# Minibinder variants against a Carboxylicivirga Rieske protein

The target is the Rieske (2Fe-2S) protein from Carboxylicivirga.

Target sequence: MGTNFRQMKKPIYLFIVFISLSCSKDSVEIIPNIKFNASINLDNPQYAGSNPFIIRPGGTNRYVGINGVVVFEVSSSEFYAFDLMCTHQHEKTGAFFVDFDNIGDVVLVCPECQSEFNVAAEYGSIIKGPAKWPLKRYQTSVSGNTLRIWN

Starting binder sequence: SVLEELERAIRAQERQRPVLERLFREAREAAAREGEPGVAKELKQLLIRIAHKAMAGFSREERLRVIDRFVALIAGMSSEELARIVERLYRAFQ

All structures and binding effects described here are computed predictions, not measurements.

## Glutamate 36 to lysine and isoleucine 67 to tyrosine

The starting binder is the first working design. Its loop residue Glu36 makes no persistent target contact, and Ile67 on helix 4 grazes target Val74 and Ser75. With both mutations, predicted binding weakens sharply. No reliable complex is modelled, and the two effects cannot be separated here.

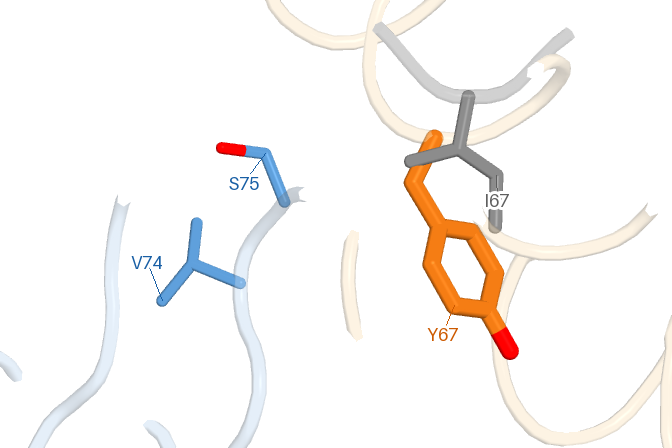
Isoleucine 67 to tyrosine, with the old side chain gray, the new one orange, and target Val74 and Ser75 blue. Here and below, any dashes link polar atoms that lie close in one sampled model; a bond that most other predictions lack is treated as absent in the text.

## Glutamine 45 to phenylalanine

Gln45, on binder helix 3, rests against target loop residues Ala120 and Ala121. Once phenylalanine is introduced, the binder is predicted to be much weaker. The ring lies against target Val74 and Tyr80 instead, and binder His52 loses its hydrogen bond to the Val74 backbone, suggesting that the bulk disturbs neighbouring contacts.

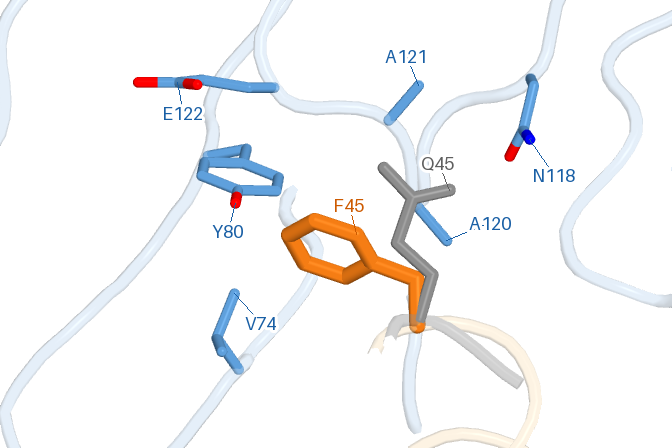
Glutamine 45 to phenylalanine, with target Val74, Tyr80, Ala120 and Ala121.

## Arginine 60 to leucine and valine 71 to asparagine

On binder helix 4, Arg60 contacts target Leu42 and forms a salt bridge with Glu73, while Val71 brushes target Val74 and Ser75. Modelled binding deteriorates greatly versus the working design. The variant has no dependable placement, possibly for want of the salt bridge, although either mutation could be responsible.

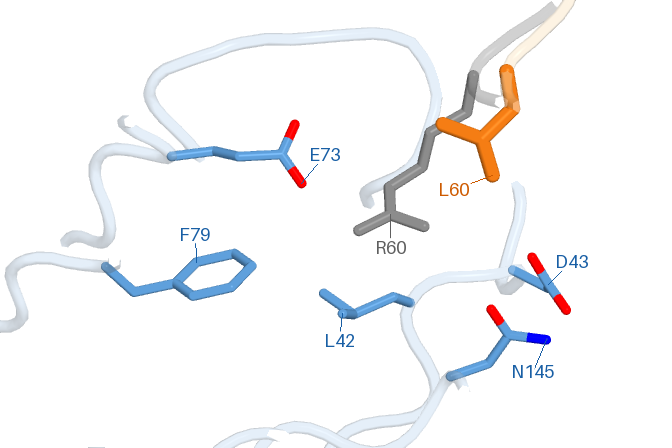
Arginine 60 to leucine, overlaid on the working design's pose, with target Leu42 and Glu73.

## Isoleucine 67 to tyrosine

Binder Ile67, in marginal contact with target Val74 and Ser75, now changes alone. In terms of predicted binding, tyrosine is a large step backward. It is enough by itself to prevent a reliable model of the complex, perhaps because the ring is too big to fit beside this target strand.

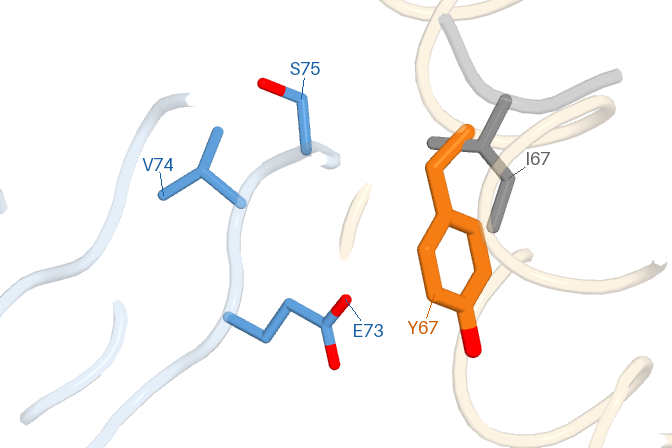
Isoleucine 67 to tyrosine, with target Glu73, Val74 and Ser75.

## Glutamate 36 to serine and arginine 49 to leucine

Binder Glu36 has no lasting target partner, whereas Arg49 on helix 3 lies against target Phe72, Val106 and Ala120. With these mutations, predicted binding holds about steady, and neither is kept. Ser36 also lacks a partner, and Leu49 meets the same nonpolar patch, so the arginine's charge appears dispensable.

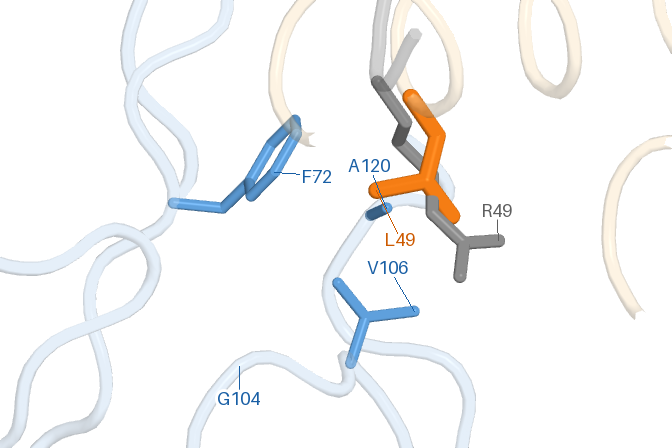
Arginine 49 to leucine, with target Phe72, Val106 and Ala120.

## Valine 71 to glutamate

Binder Val71 only skims target Val74 and Ser75. Once glutamate is introduced, the design is expected to bind far more weakly. Glu71 hydrogen-bonds to target Ser75, and binder Arg60 gains a hydrogen bond to target Asn145. However, the new carboxylate sits near target Glu78, and repulsion probably outweighs these gains.

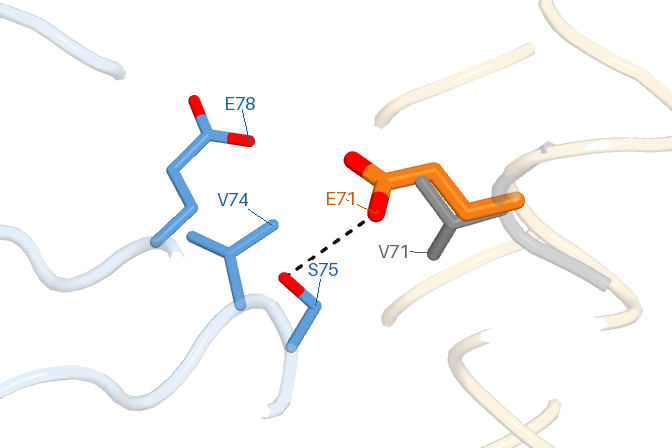
Valine 71 to glutamate, with target Val74, Ser75 and Glu78.

## Arginine 60 to valine

Binder Arg60 leans on target Leu42 and pairs with Glu73. Computed binding falls steeply when it alone becomes valine. No trustworthy complex emerges, plausibly because a short, neutral side chain supplies neither arginine's reach nor its charge.

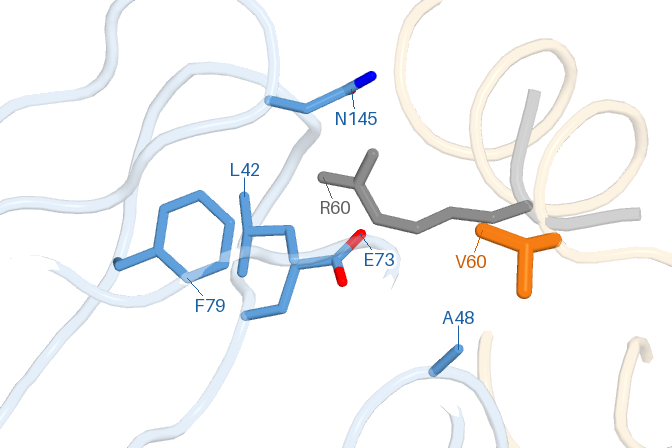
Arginine 60 to valine, with target Leu42 and Glu73.

## Isoleucine 48 to valine and aspartate 68 to glycine

Binder Ile48 on helix 3 sits against target Val74, and binder Asp68 on helix 4 hydrogen-bonds to the backbone and side chain of target Ser76. For predicted binding, the pair is a major setback. The binder's placement becomes uncertain, which could reflect reduced packing, lost hydrogen bonds or a helix loosened by glycine.

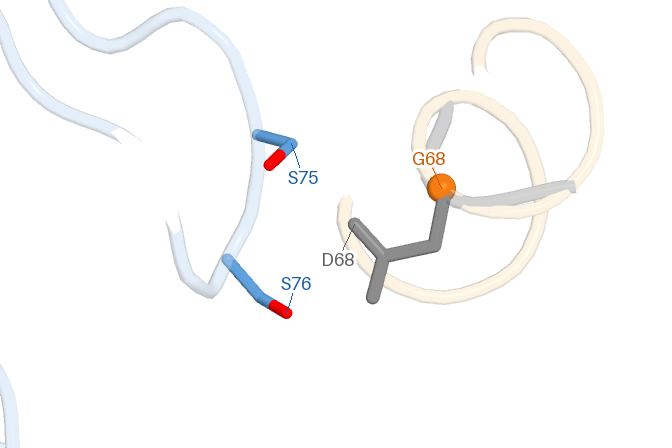
Aspartate 68 to glycine, overlaid on the working design's pose, with target Ser75 and Ser76.

## Arginine 49 to alanine

Binder Arg49 covers target Phe72, Val106 and Ala120. With alanine there, predicted binding improves, and this variant becomes the working design. Ala49 only grazes Phe72 and Val106, but binder Lys41 gains a salt bridge with target Glu122, and binder Lys53 a hydrogen bond to the target Asn51 backbone. Since the leucine variant also removes the charge without benefit, the likely cause is smaller size, which may let helix 3 settle more favorably.

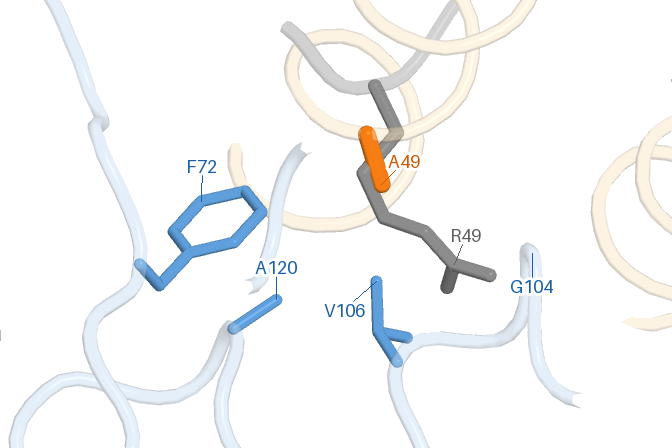
Arginine 49 to alanine, with target Phe72, Val106 and Ala120.

## Histidine 52 to leucine

His52, on binder helix 3, rests on target Glu73 and hydrogen-bonds to target Asn51 and the backbone of Glu73 and Val74. Once leucine is introduced, modelled binding becomes much weaker. No well-defined complex remains, presumably because leucine's side chain cannot make these hydrogen bonds.

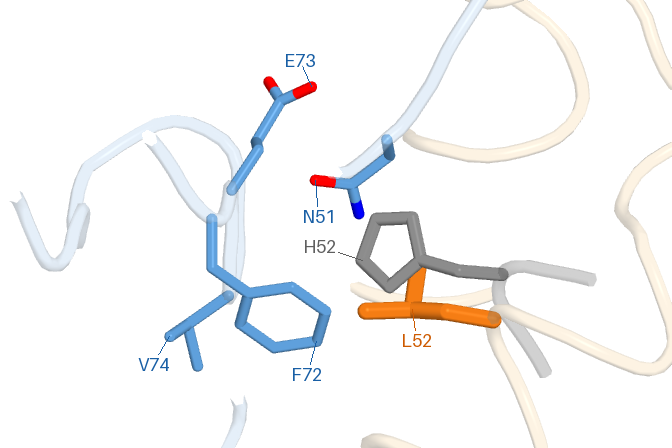
Histidine 52 to leucine, with target Asn51, Glu73 and Val74.

## Glutamine 45 to glutamate and leucine 64 to valine

Binder Gln45 now contacts target Ala121, while Leu64 on binder helix 4 lies across target Glu73, Ser75 and Ser76. In terms of predicted binding, the pair is an improvement, and both mutations join Ala49 in the working design.

Glu45 keeps the Ala121 contact and hydrogen-bonds to the backbone of target Glu122, despite their like charges. Val64 retains only the Ser76 contact, and binder Arg63 loses a salt bridge with target Glu73. The new hydrogen bond or the reduced bulk may outweigh these costs, but neither mutation is tested alone.

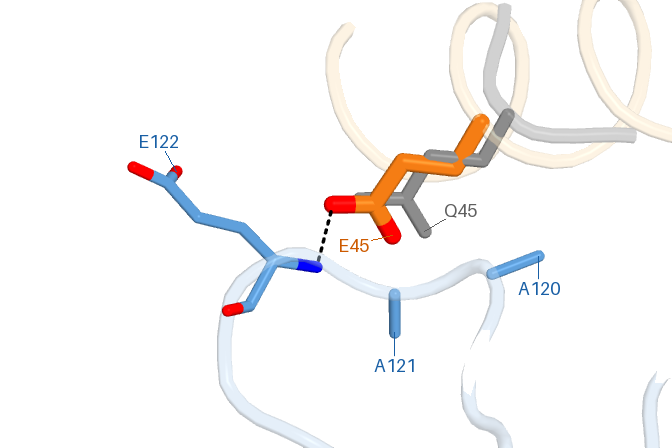
Glutamine 45 to glutamate, with target Ala120, Ala121 and Glu122.

## Valine 64 to serine and aspartate 68 to isoleucine

Both binder residues engage target Ser76, Val64 by packing and Asp68 by hydrogen bonding. Expected binding deteriorates severely versus the working design. The variant cannot be placed reliably, perhaps because both kinds of contact are compromised together.

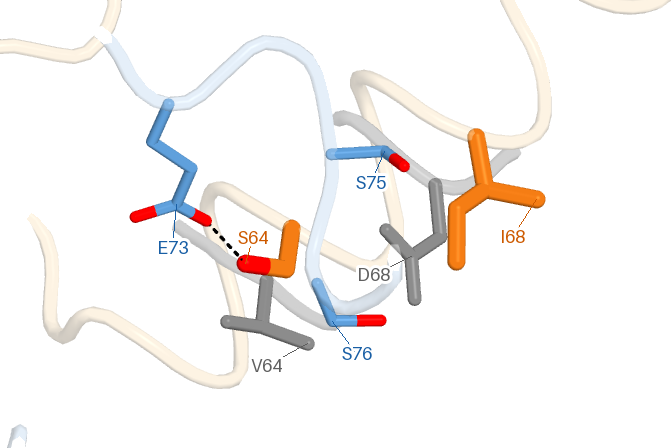
Valine 64 to serine and aspartate 68 to isoleucine, with target Glu73, Ser75 and Ser76.

## Valine 64 to leucine and aspartate 68 to alanine

The same two binder partners of target Ser76 change, with position 64 returning to its starting residue. With this pair, computed binding weakens drastically, leaving no dependable complex. Earlier designs accommodate Leu64, so loss of the Asp68 hydrogen bonds is the likelier cause.

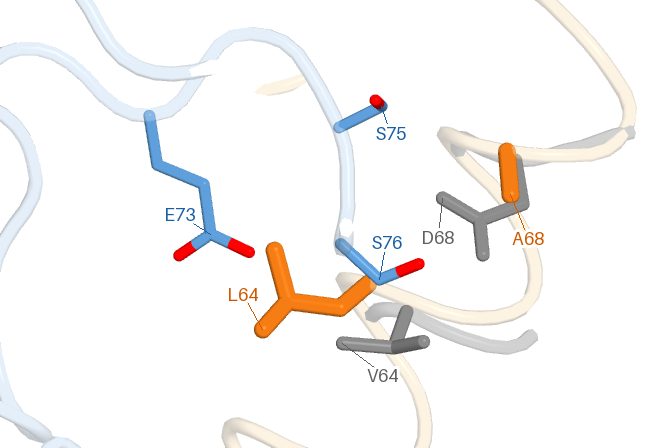
Valine 64 to leucine and aspartate 68 to alanine, overlaid on the working design's pose, with target Glu73, Ser75 and Ser76.

## Lysine 41 to glutamate and arginine 60 to tyrosine

Binder Lys41 on helix 3 pairs with target Glu122, and binder Arg60 pairs with target Glu73 while contacting Leu42. Once both mutations are introduced, the binder is predicted to be far weaker. Its position is unresolved, probably because neither replacement can form a salt bridge with a glutamate.

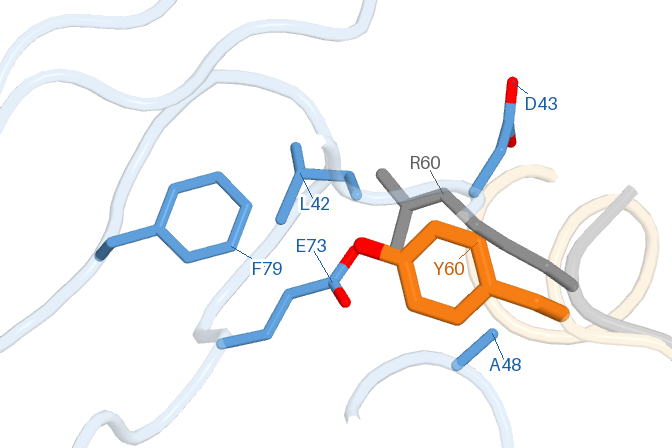
Arginine 60 to tyrosine, overlaid on the working design's pose, with target Leu42 and Glu73.

## Arginine 22 to lysine and glutamate 45 to aspartate

Arg22, on binder helix 2, lies against target Asp105 in a salt bridge. Binder Glu45 touches target Ala121 and hydrogen-bonds to the Glu122 backbone. Modelled binding drops far below that of the working design. Lys22 holds no stable contact, and Asp45 merely brushes target Tyr80 and Ala120 through Glu122. Both charges are preserved, so reach or geometry probably matters at one or both positions.

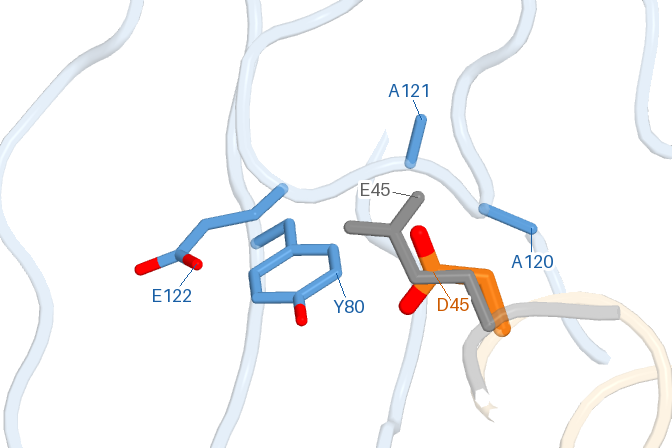
Glutamate 45 to aspartate, with target Tyr80, Ala120, Ala121 and Glu122.

## Valine 19 to glutamate

Val19, on binder helix 2, sits against target Asp105. In terms of predicted binding, glutamate is a step backward. Glu19 touches the same residue, so the contacts do not explain the loss, though an acid beside an aspartate may be unfavorable.

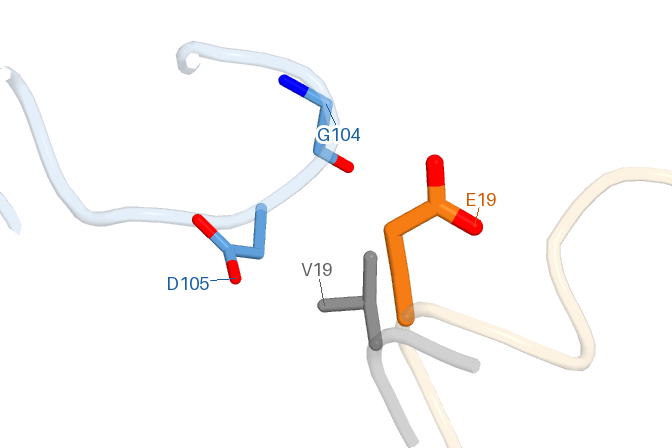
Valine 19 to glutamate, with target Gly104 and Asp105.

## The resulting design and its interface

The best design carries glutamine 45 to glutamate, arginine 49 to alanine and leucine 64 to valine. It is predicted to bind far better than the start, and its interface is modelled with confidence.

Final binder sequence: SVLEELERAIRAQERQRPVLERLFREAREAAAREGEPGVAKELKELLIAIAHKAMAGFSREERVRVIDRFVALIAGMSSEELARIVERLYRAFQ

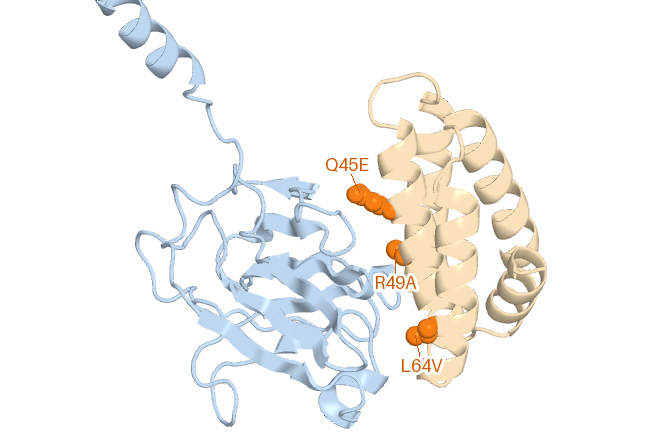
The final complex, with the target pale blue, the binder pale orange and side chains that differ from the start as orange spheres.

The predictions favor a binder that engages target Phe72 through Ser76 with well-placed polar groups. The clearest cases are a hydrogen-bonding histidine at binder position 52 and a long, positive arginine at 60 facing target Glu73. Aspartate at 68, bonded to target Ser76, also appears important, although it is only ever changed alongside another residue. Compact nonpolar side chains complete this face of the binder: Ile48, Val64 and the small Ala49.

Around this core, the favored design pairs binder Arg22 with target Asp105 and binder Lys41 with target Glu122, while its Glu45 and Lys53 reach the target backbone. Their individual contributions are not isolated.

The predictions disfavor aromatic bulk at binder positions 45 and 67, acids at 71 and, less strongly, 19, and shortening residues 22 and 45 together. They also argue against replacing the polar side chains at 52, 60 and probably 68 with nonpolar ones.